Interviewer: The target is a bacterial (d)CMP kinase.

Target sequence: MKISISGLAASGKSSLAKELAKFFELEFYSAGKIFREIAEEKNLDLETLSKIADPAIDELVDKKTQEICLIKEKFVIEGRLAIYFCPNSYKIFLTASQEVRAQRLAFRENLNFSQALEMIIERDKNDLERYKKIYGIENYDEEMKKLADLVIDNSLITLEETFELAKKKILAVYKK

Starting binder: GVEMFKKLLREMAKKPEYQANLELLRKAMQNTASFMTSDIDDPAEIQAYQDALNEVYEEVLAQQ

All structures and effects on binding here are computed, not measured.

Does S to D at binder position 34, with T to G at 37, reduce affinity? S34 rests on target T158 and hydrogen-bonds to the backbone of target L159; T37 has no steady contact.

Designer: Yes, predicted affinity decreases. No reliable pose emerges, and the two substitutions' effects can't be separated.

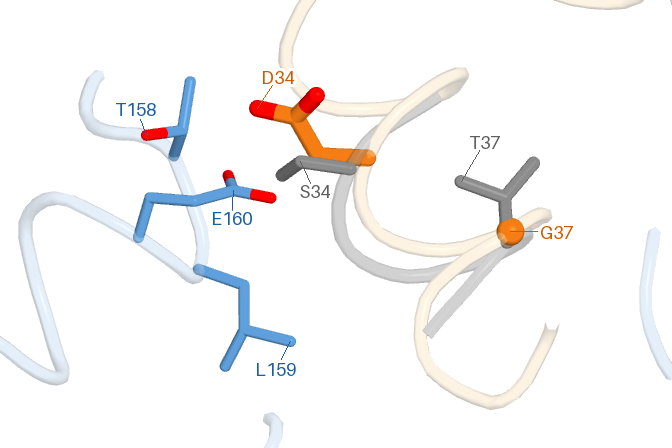
S to D at 34 and T to G at 37 on the earlier pose near target T158 and L159, with old side chains gray, new ones orange and target residues blue. Dashes in these pictures mark polar contacts in a single prediction; the text goes by what most predictions agree on, which may be fewer bonds.

Interviewer: Is it an improvement to combine S to D at 34 with N to D at 21 and L to P at 22, two residues without steady target contacts?

Designer: No, a predicted regression. The binder sits differently, and none of the new residues holds a contact. Losing the serine's bond may matter, as may proline's effect on the helix.

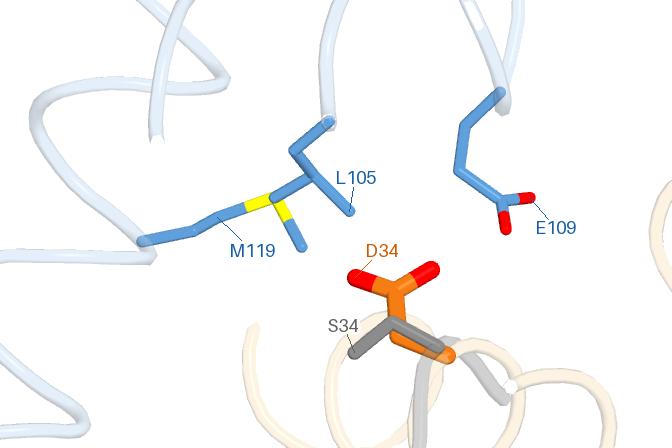
S to D at 34 near target L105, E109 and M119, with the old binder overlaid on the new pose.

Interviewer: Binder F5 lies against target F107, and binder M12 against target Q103. Binder N31 hydrogen-bonds to target R104 and the backbone of N154, S155 and I157. Would F to W at 5, M to S at 12 and N to F at 31 make binding worse or better?

Designer: Worse, the model suggests, with no dependable pose. Phenylalanine cannot reproduce the asparagine's hydrogen bonds, a plausible cause, though all three substitutions alter contact residues.

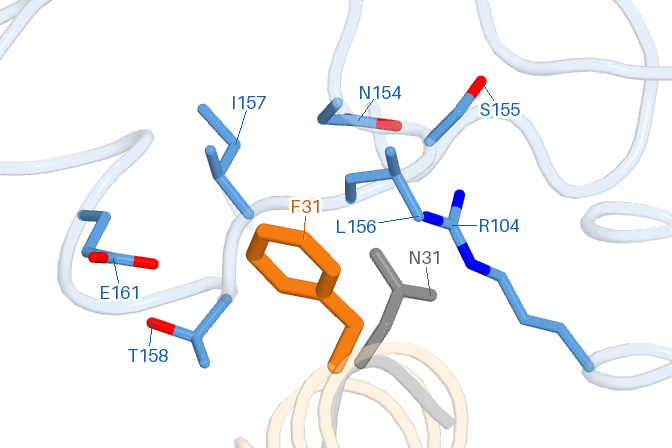
N to F at 31 on the earlier pose, near target R104 and N154 to T158.

Interviewer: Binder T32 only grazes target Q103. Is T to N at 32 predicted to strengthen or weaken binding?

Designer: Neither; predicted binding stays about the same. Asparagine brushes target V100, Q103 and R104, apparently without gaining a firm hold. The starting design remains the current lead.

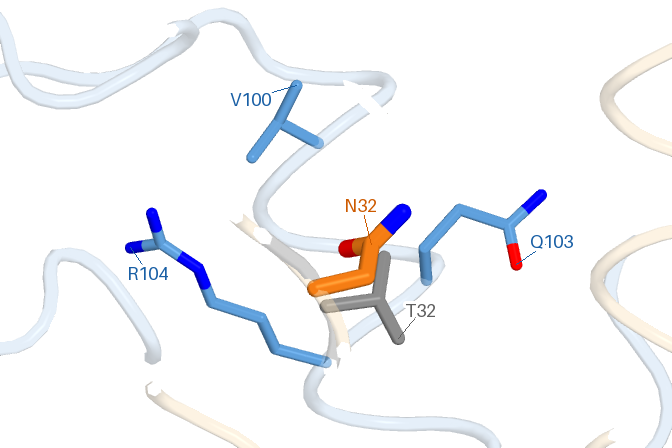
T to N at 32 beside target V100, Q103 and R104.

Interviewer: Can you tell me whether S to D at 34 alone, replacing the serine beside target T158 and L159, improves or worsens binding?

Designer: It worsens predicted binding. The binder shifts to another pose, where D34 forms a salt bridge with target R123 but nears the like-charged E109. Aspartate normally lacks a side-chain hydrogen donor and probably suits the original site poorly.

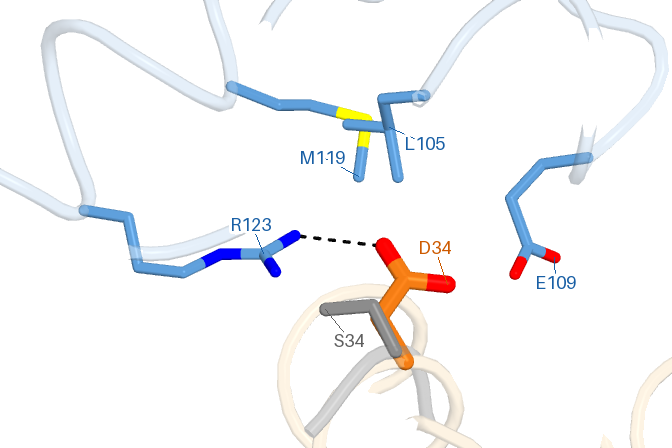
S to D at 34 near target E109 and R123, with the old binder overlaid on the new pose.

Interviewer: Binder M4 leans on target N110 and L111, while A33 has no steady contact. With M to R at 4 and A to L at 33, does the variant bind less well than the current lead?

Designer: No, it is predicted to bind better and becomes the current lead. R4 hydrogen-bonds to target N110 and the backbone of F107, and binder Q30 now meets target T158. L33 makes no steady contact but could favor the helix's packing, so the credit is uncertain.

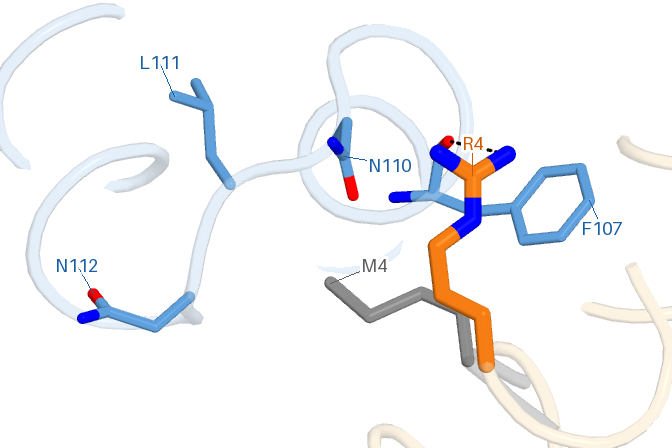
M to R at 4 beside target F107, N110, L111 and N112.

Interviewer: Does T to V at 32, the binder position skimming target Q103, reduce affinity?

Designer: No, predicted affinity increases, and this variant is carried forward. V32 nestles against target Q103 and F107. Binder L9 and M12 also reach that phenylalanine, though contacts with target A106 and L156 fade. Valine has threonine's shape with a methyl replacing the hydroxyl, which probably suits the aromatic neighbor.

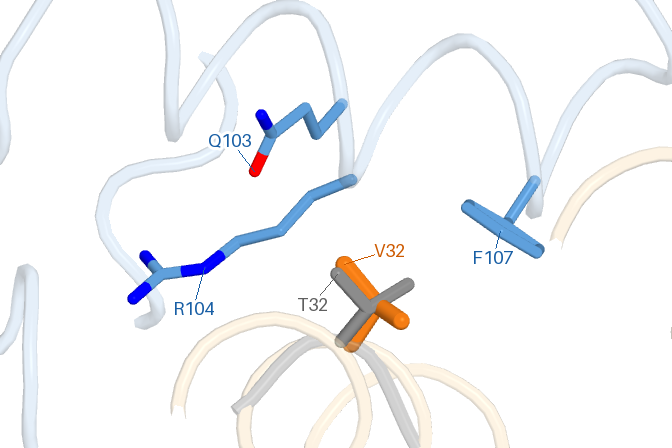
T to V at 32 beside target Q103, R104 and F107.

Interviewer: Is S to V at 34 an improvement? The serine touches target T158 and L159 and still bonds to the latter's backbone.

Designer: No, a large predicted regression, without a trustworthy pose. Valine has no hydroxyl for that bond, and its branch may crowd the site.

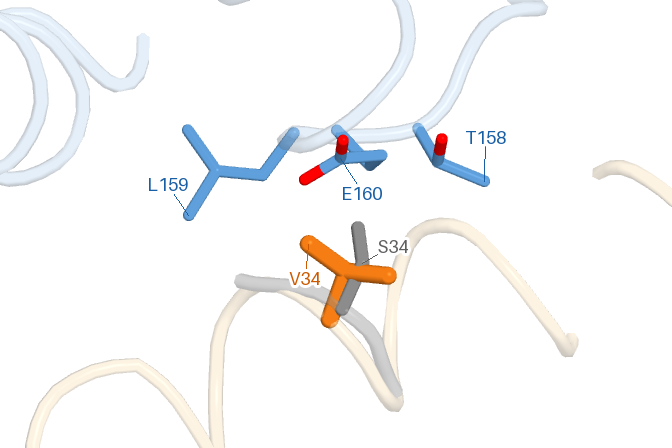
S to V at 34 on the earlier pose, near target T158, L159 and E160.

Interviewer: Binder E11 touches target F113, binder K15 pairs with target E99, and binder N31 holds its hydrogen-bond network. Would E to R at 11, K to R at 15 and N to G at 31 make binding worse or better?

Designer: Much worse, by prediction. The arginines preserve their predecessors' contacts, but G31 merely skims target I157 and T158. The lost network is the likeliest cause, although binder L9 and M12 also leave target F107.

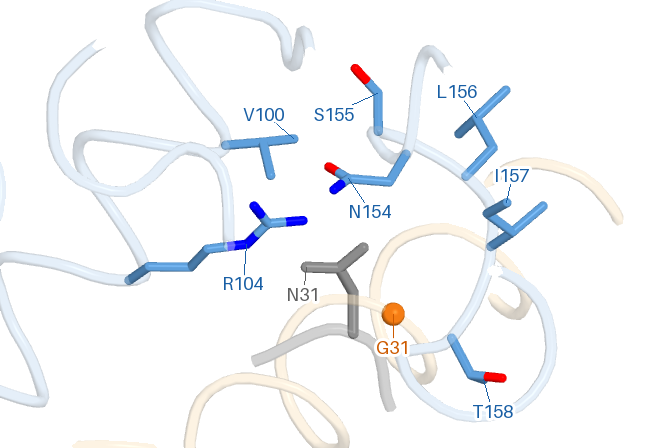
N to G at 31 beside target R104 and N154 to T158.

Interviewer: Binder M36 rests on target F107, and binder S38 hydrogen-bonds to target S15. Are M to I at 36 and S to V at 38, together with N to E at 31 in that network, predicted to strengthen or weaken binding?

Designer: They are predicted to weaken it greatly, leaving the pose uncertain. Glutamate lacks asparagine's hydrogen-donating amide and valine lacks serine's hydroxyl, so two polar anchors may fail together.

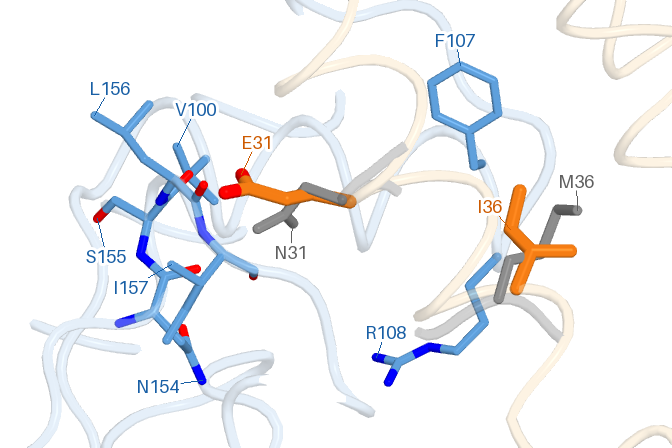
N to E at 31 and M to I at 36 on the earlier pose, near target F107 and N154 to I157.

Interviewer: Binder E17 sits near the like-charged target E99. Can you tell me whether E to S at 17, with S to G at 34 beside target L159, improves or worsens binding?

Designer: Predicted binding worsens sharply, and no convincing pose appears. Any relief of repulsion is probably outweighed by glycine losing the serine's bond and loosening the helix.

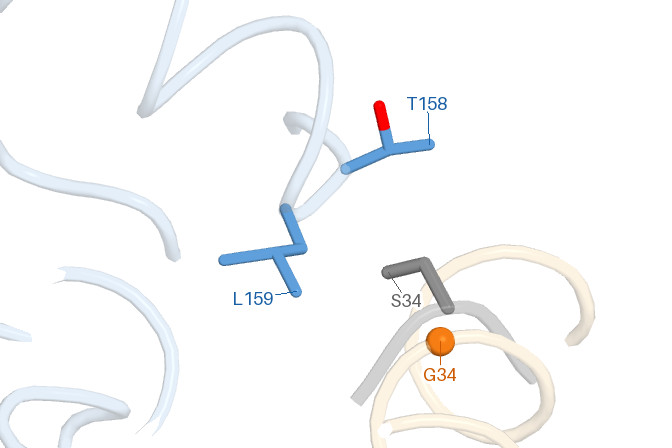
S to G at 34 on the earlier pose, near target T158 and L159.

Interviewer: With only S to R at 38, replacing the partner of target S15, does the variant bind less well than the current lead?

Designer: Yes, far less well in the model. R38 lies against target L159, the bond to S15 disappears, and binder K15 loses its salt bridge to target E99. A long, charged side chain seems a poor fit here.

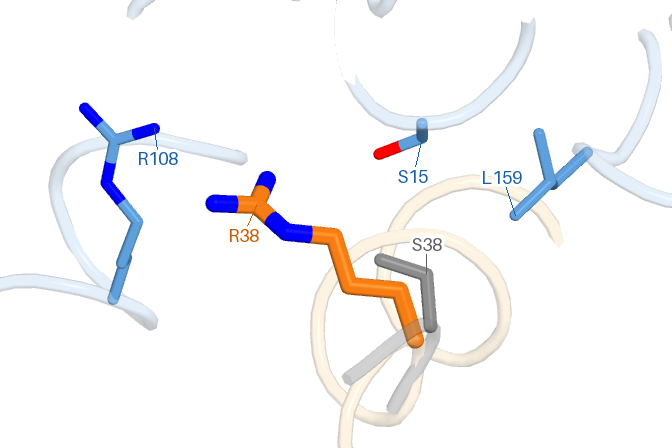
S to R at 38 beside target S15, R108 and L159.

Interviewer: Binder L24 and K27 lightly touch target L156, while binder F35 sits among target G12, R104, T158 and L159. Do L to I at 24, K to G at 27 and F to H at 35 reduce affinity?

Designer: Yes, predicted affinity falls steeply. The binder relocates, with H35 against the target's own F35 and no steady contact at 24 or 27. The smaller, more polar histidine may fill the original pocket poorly, though it isn't tested alone.

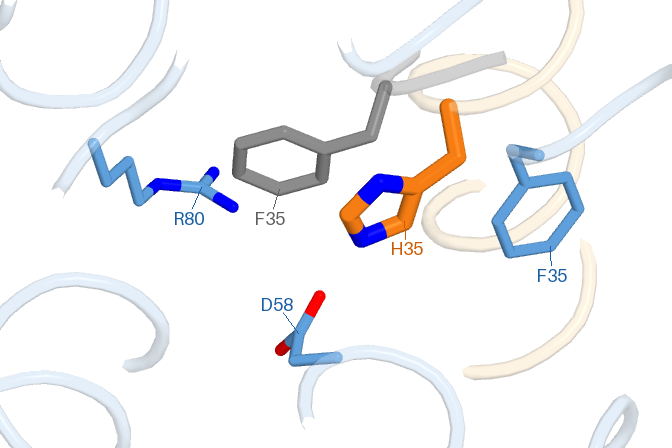
F to H at 35 near target F35, D58 and R80, with the old binder overlaid on the new pose.

Interviewer: Binder R4, Q30 and M36 touch target N110, T158 and F107, respectively. Is the variant with R to M at 4, Q to K at 30 and M to G at 36 an improvement?

Designer: Yes, a predicted improvement, and it becomes the current lead. M4 regains target L111 alongside N110, while K30 and G36 make only glancing contact. Binder Y49 replaces L9 and M12 against target F107, and binder G1 bonds through its backbone to target N110. Removing bulk at 36 may let the helices settle differently, but no substitution is isolated.

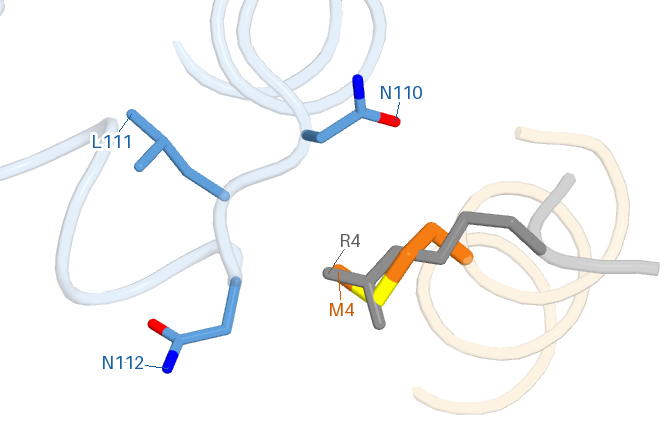
R to M at 4 beside target N110, L111 and N112.

Interviewer: Would K to R at 27, S to D at 34 and S to R at 38 make binding worse or better? The lysine grazes target L156, and the serines bond to target L159 and S15.

Designer: Much worse, the prediction says. R27 gains a salt bridge to target E161 and a bond to the L156 backbone. But D34 hardly makes contact, and R38, though bonded to target S14, approaches the positive R108. The new bonds apparently cannot replace those of the serines.

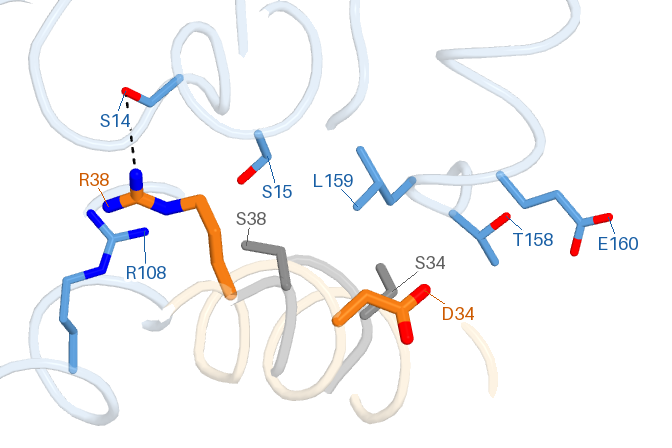
S to R at 38 and S to D at 34 near target S14, S15, R108 and L159.

Interviewer: Binder G1 bonds to target N110, binder M12 touches target Q103, and binder V32 touches target Q103 and F107. Are G to H at 1, M to N at 12 and V to L at 32 predicted to strengthen or weaken binding?

Designer: They are predicted to weaken it. All three positions keep their partners, and L32 adds target R104, so the contacts don't explain the decline.

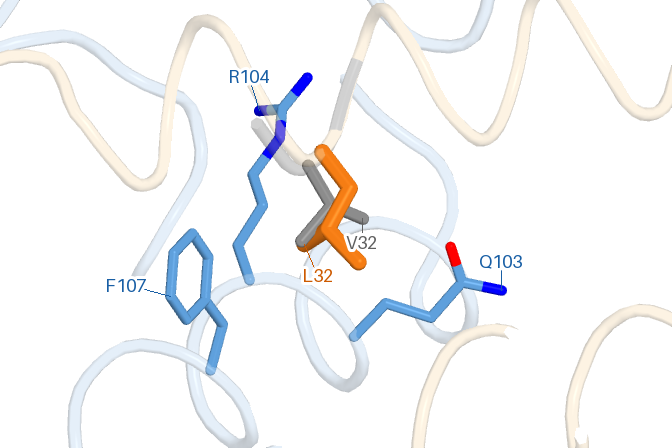
V to L at 32 beside target Q103, R104 and F107.

Interviewer: Can you tell me whether N to D at 31, bonded around target R104, with V to L at 32, beside target F107, improves or worsens binding?

Designer: It greatly worsens predicted binding, and the pose is unresolved. Aspartate matches asparagine's size but cannot donate to backbone carbonyls, a likely problem, though leucine may contribute.

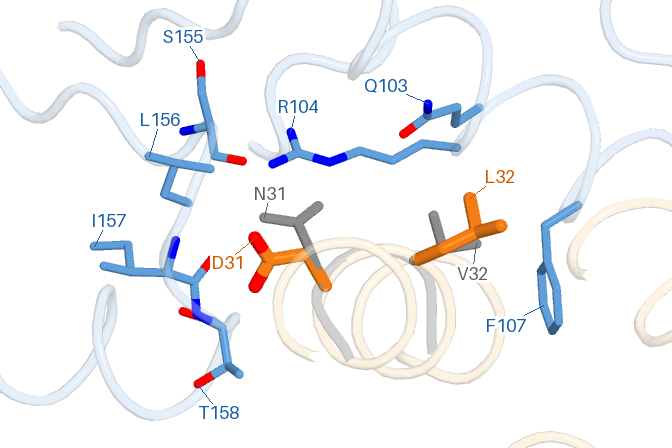
N to D at 31 and V to L at 32 on the earlier pose, near target R104, F107 and S155 to T158.

Interviewer: Which design is best overall?

Designer: The one with Q to K at 30, T to V at 32, A to L at 33 and M to G at 36, with methionine restored at 4. It is predicted to bind far better than the start, with a confidently modelled interface.

Its sequence: GVEMFKKLLREMAKKPEYQANLELLRKAMKNVLSFGTSDIDDPAEIQAYQDALNEVYEEVLAQQ

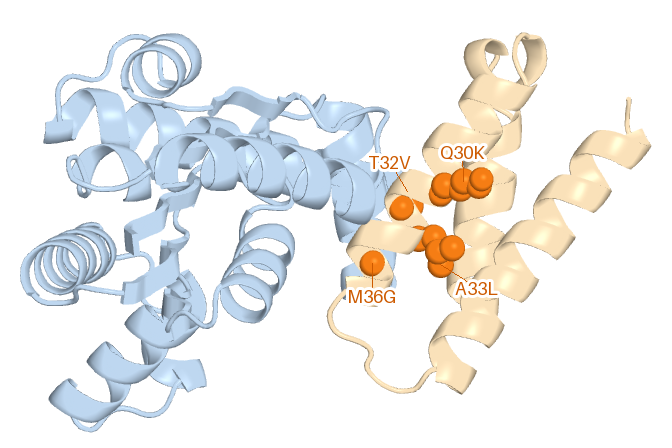
The final complex, with the target pale blue, the binder pale orange and side chains that differ from the start as orange spheres.

Interviewer: What does this target want from a binder?

Designer: The predictions favor short polar side chains along the binder's third helix: asparagine at 31 for target R104 and the backbone of N154, S155 and I157, serine at 34 for target L159, and serine at 38 for target S15. Among them, binder F35 supplies a hydrophobic ring near target G12, R104 and L159.

They also favor nonpolar cover for target F107 from binder F5, L8, Y49 and a compact valine at 32. Binder K15 and D39 add salt bridges to target E99 and K18, though their value isn't isolated.

Avoid aspartate or valine at 34 and arginine at 38, each unfavorable alone. Every variant replacing binder N31 or F35 also fares worse, always alongside other substitutions. The predictions favor keeping these anchors and adjusting the packing around them.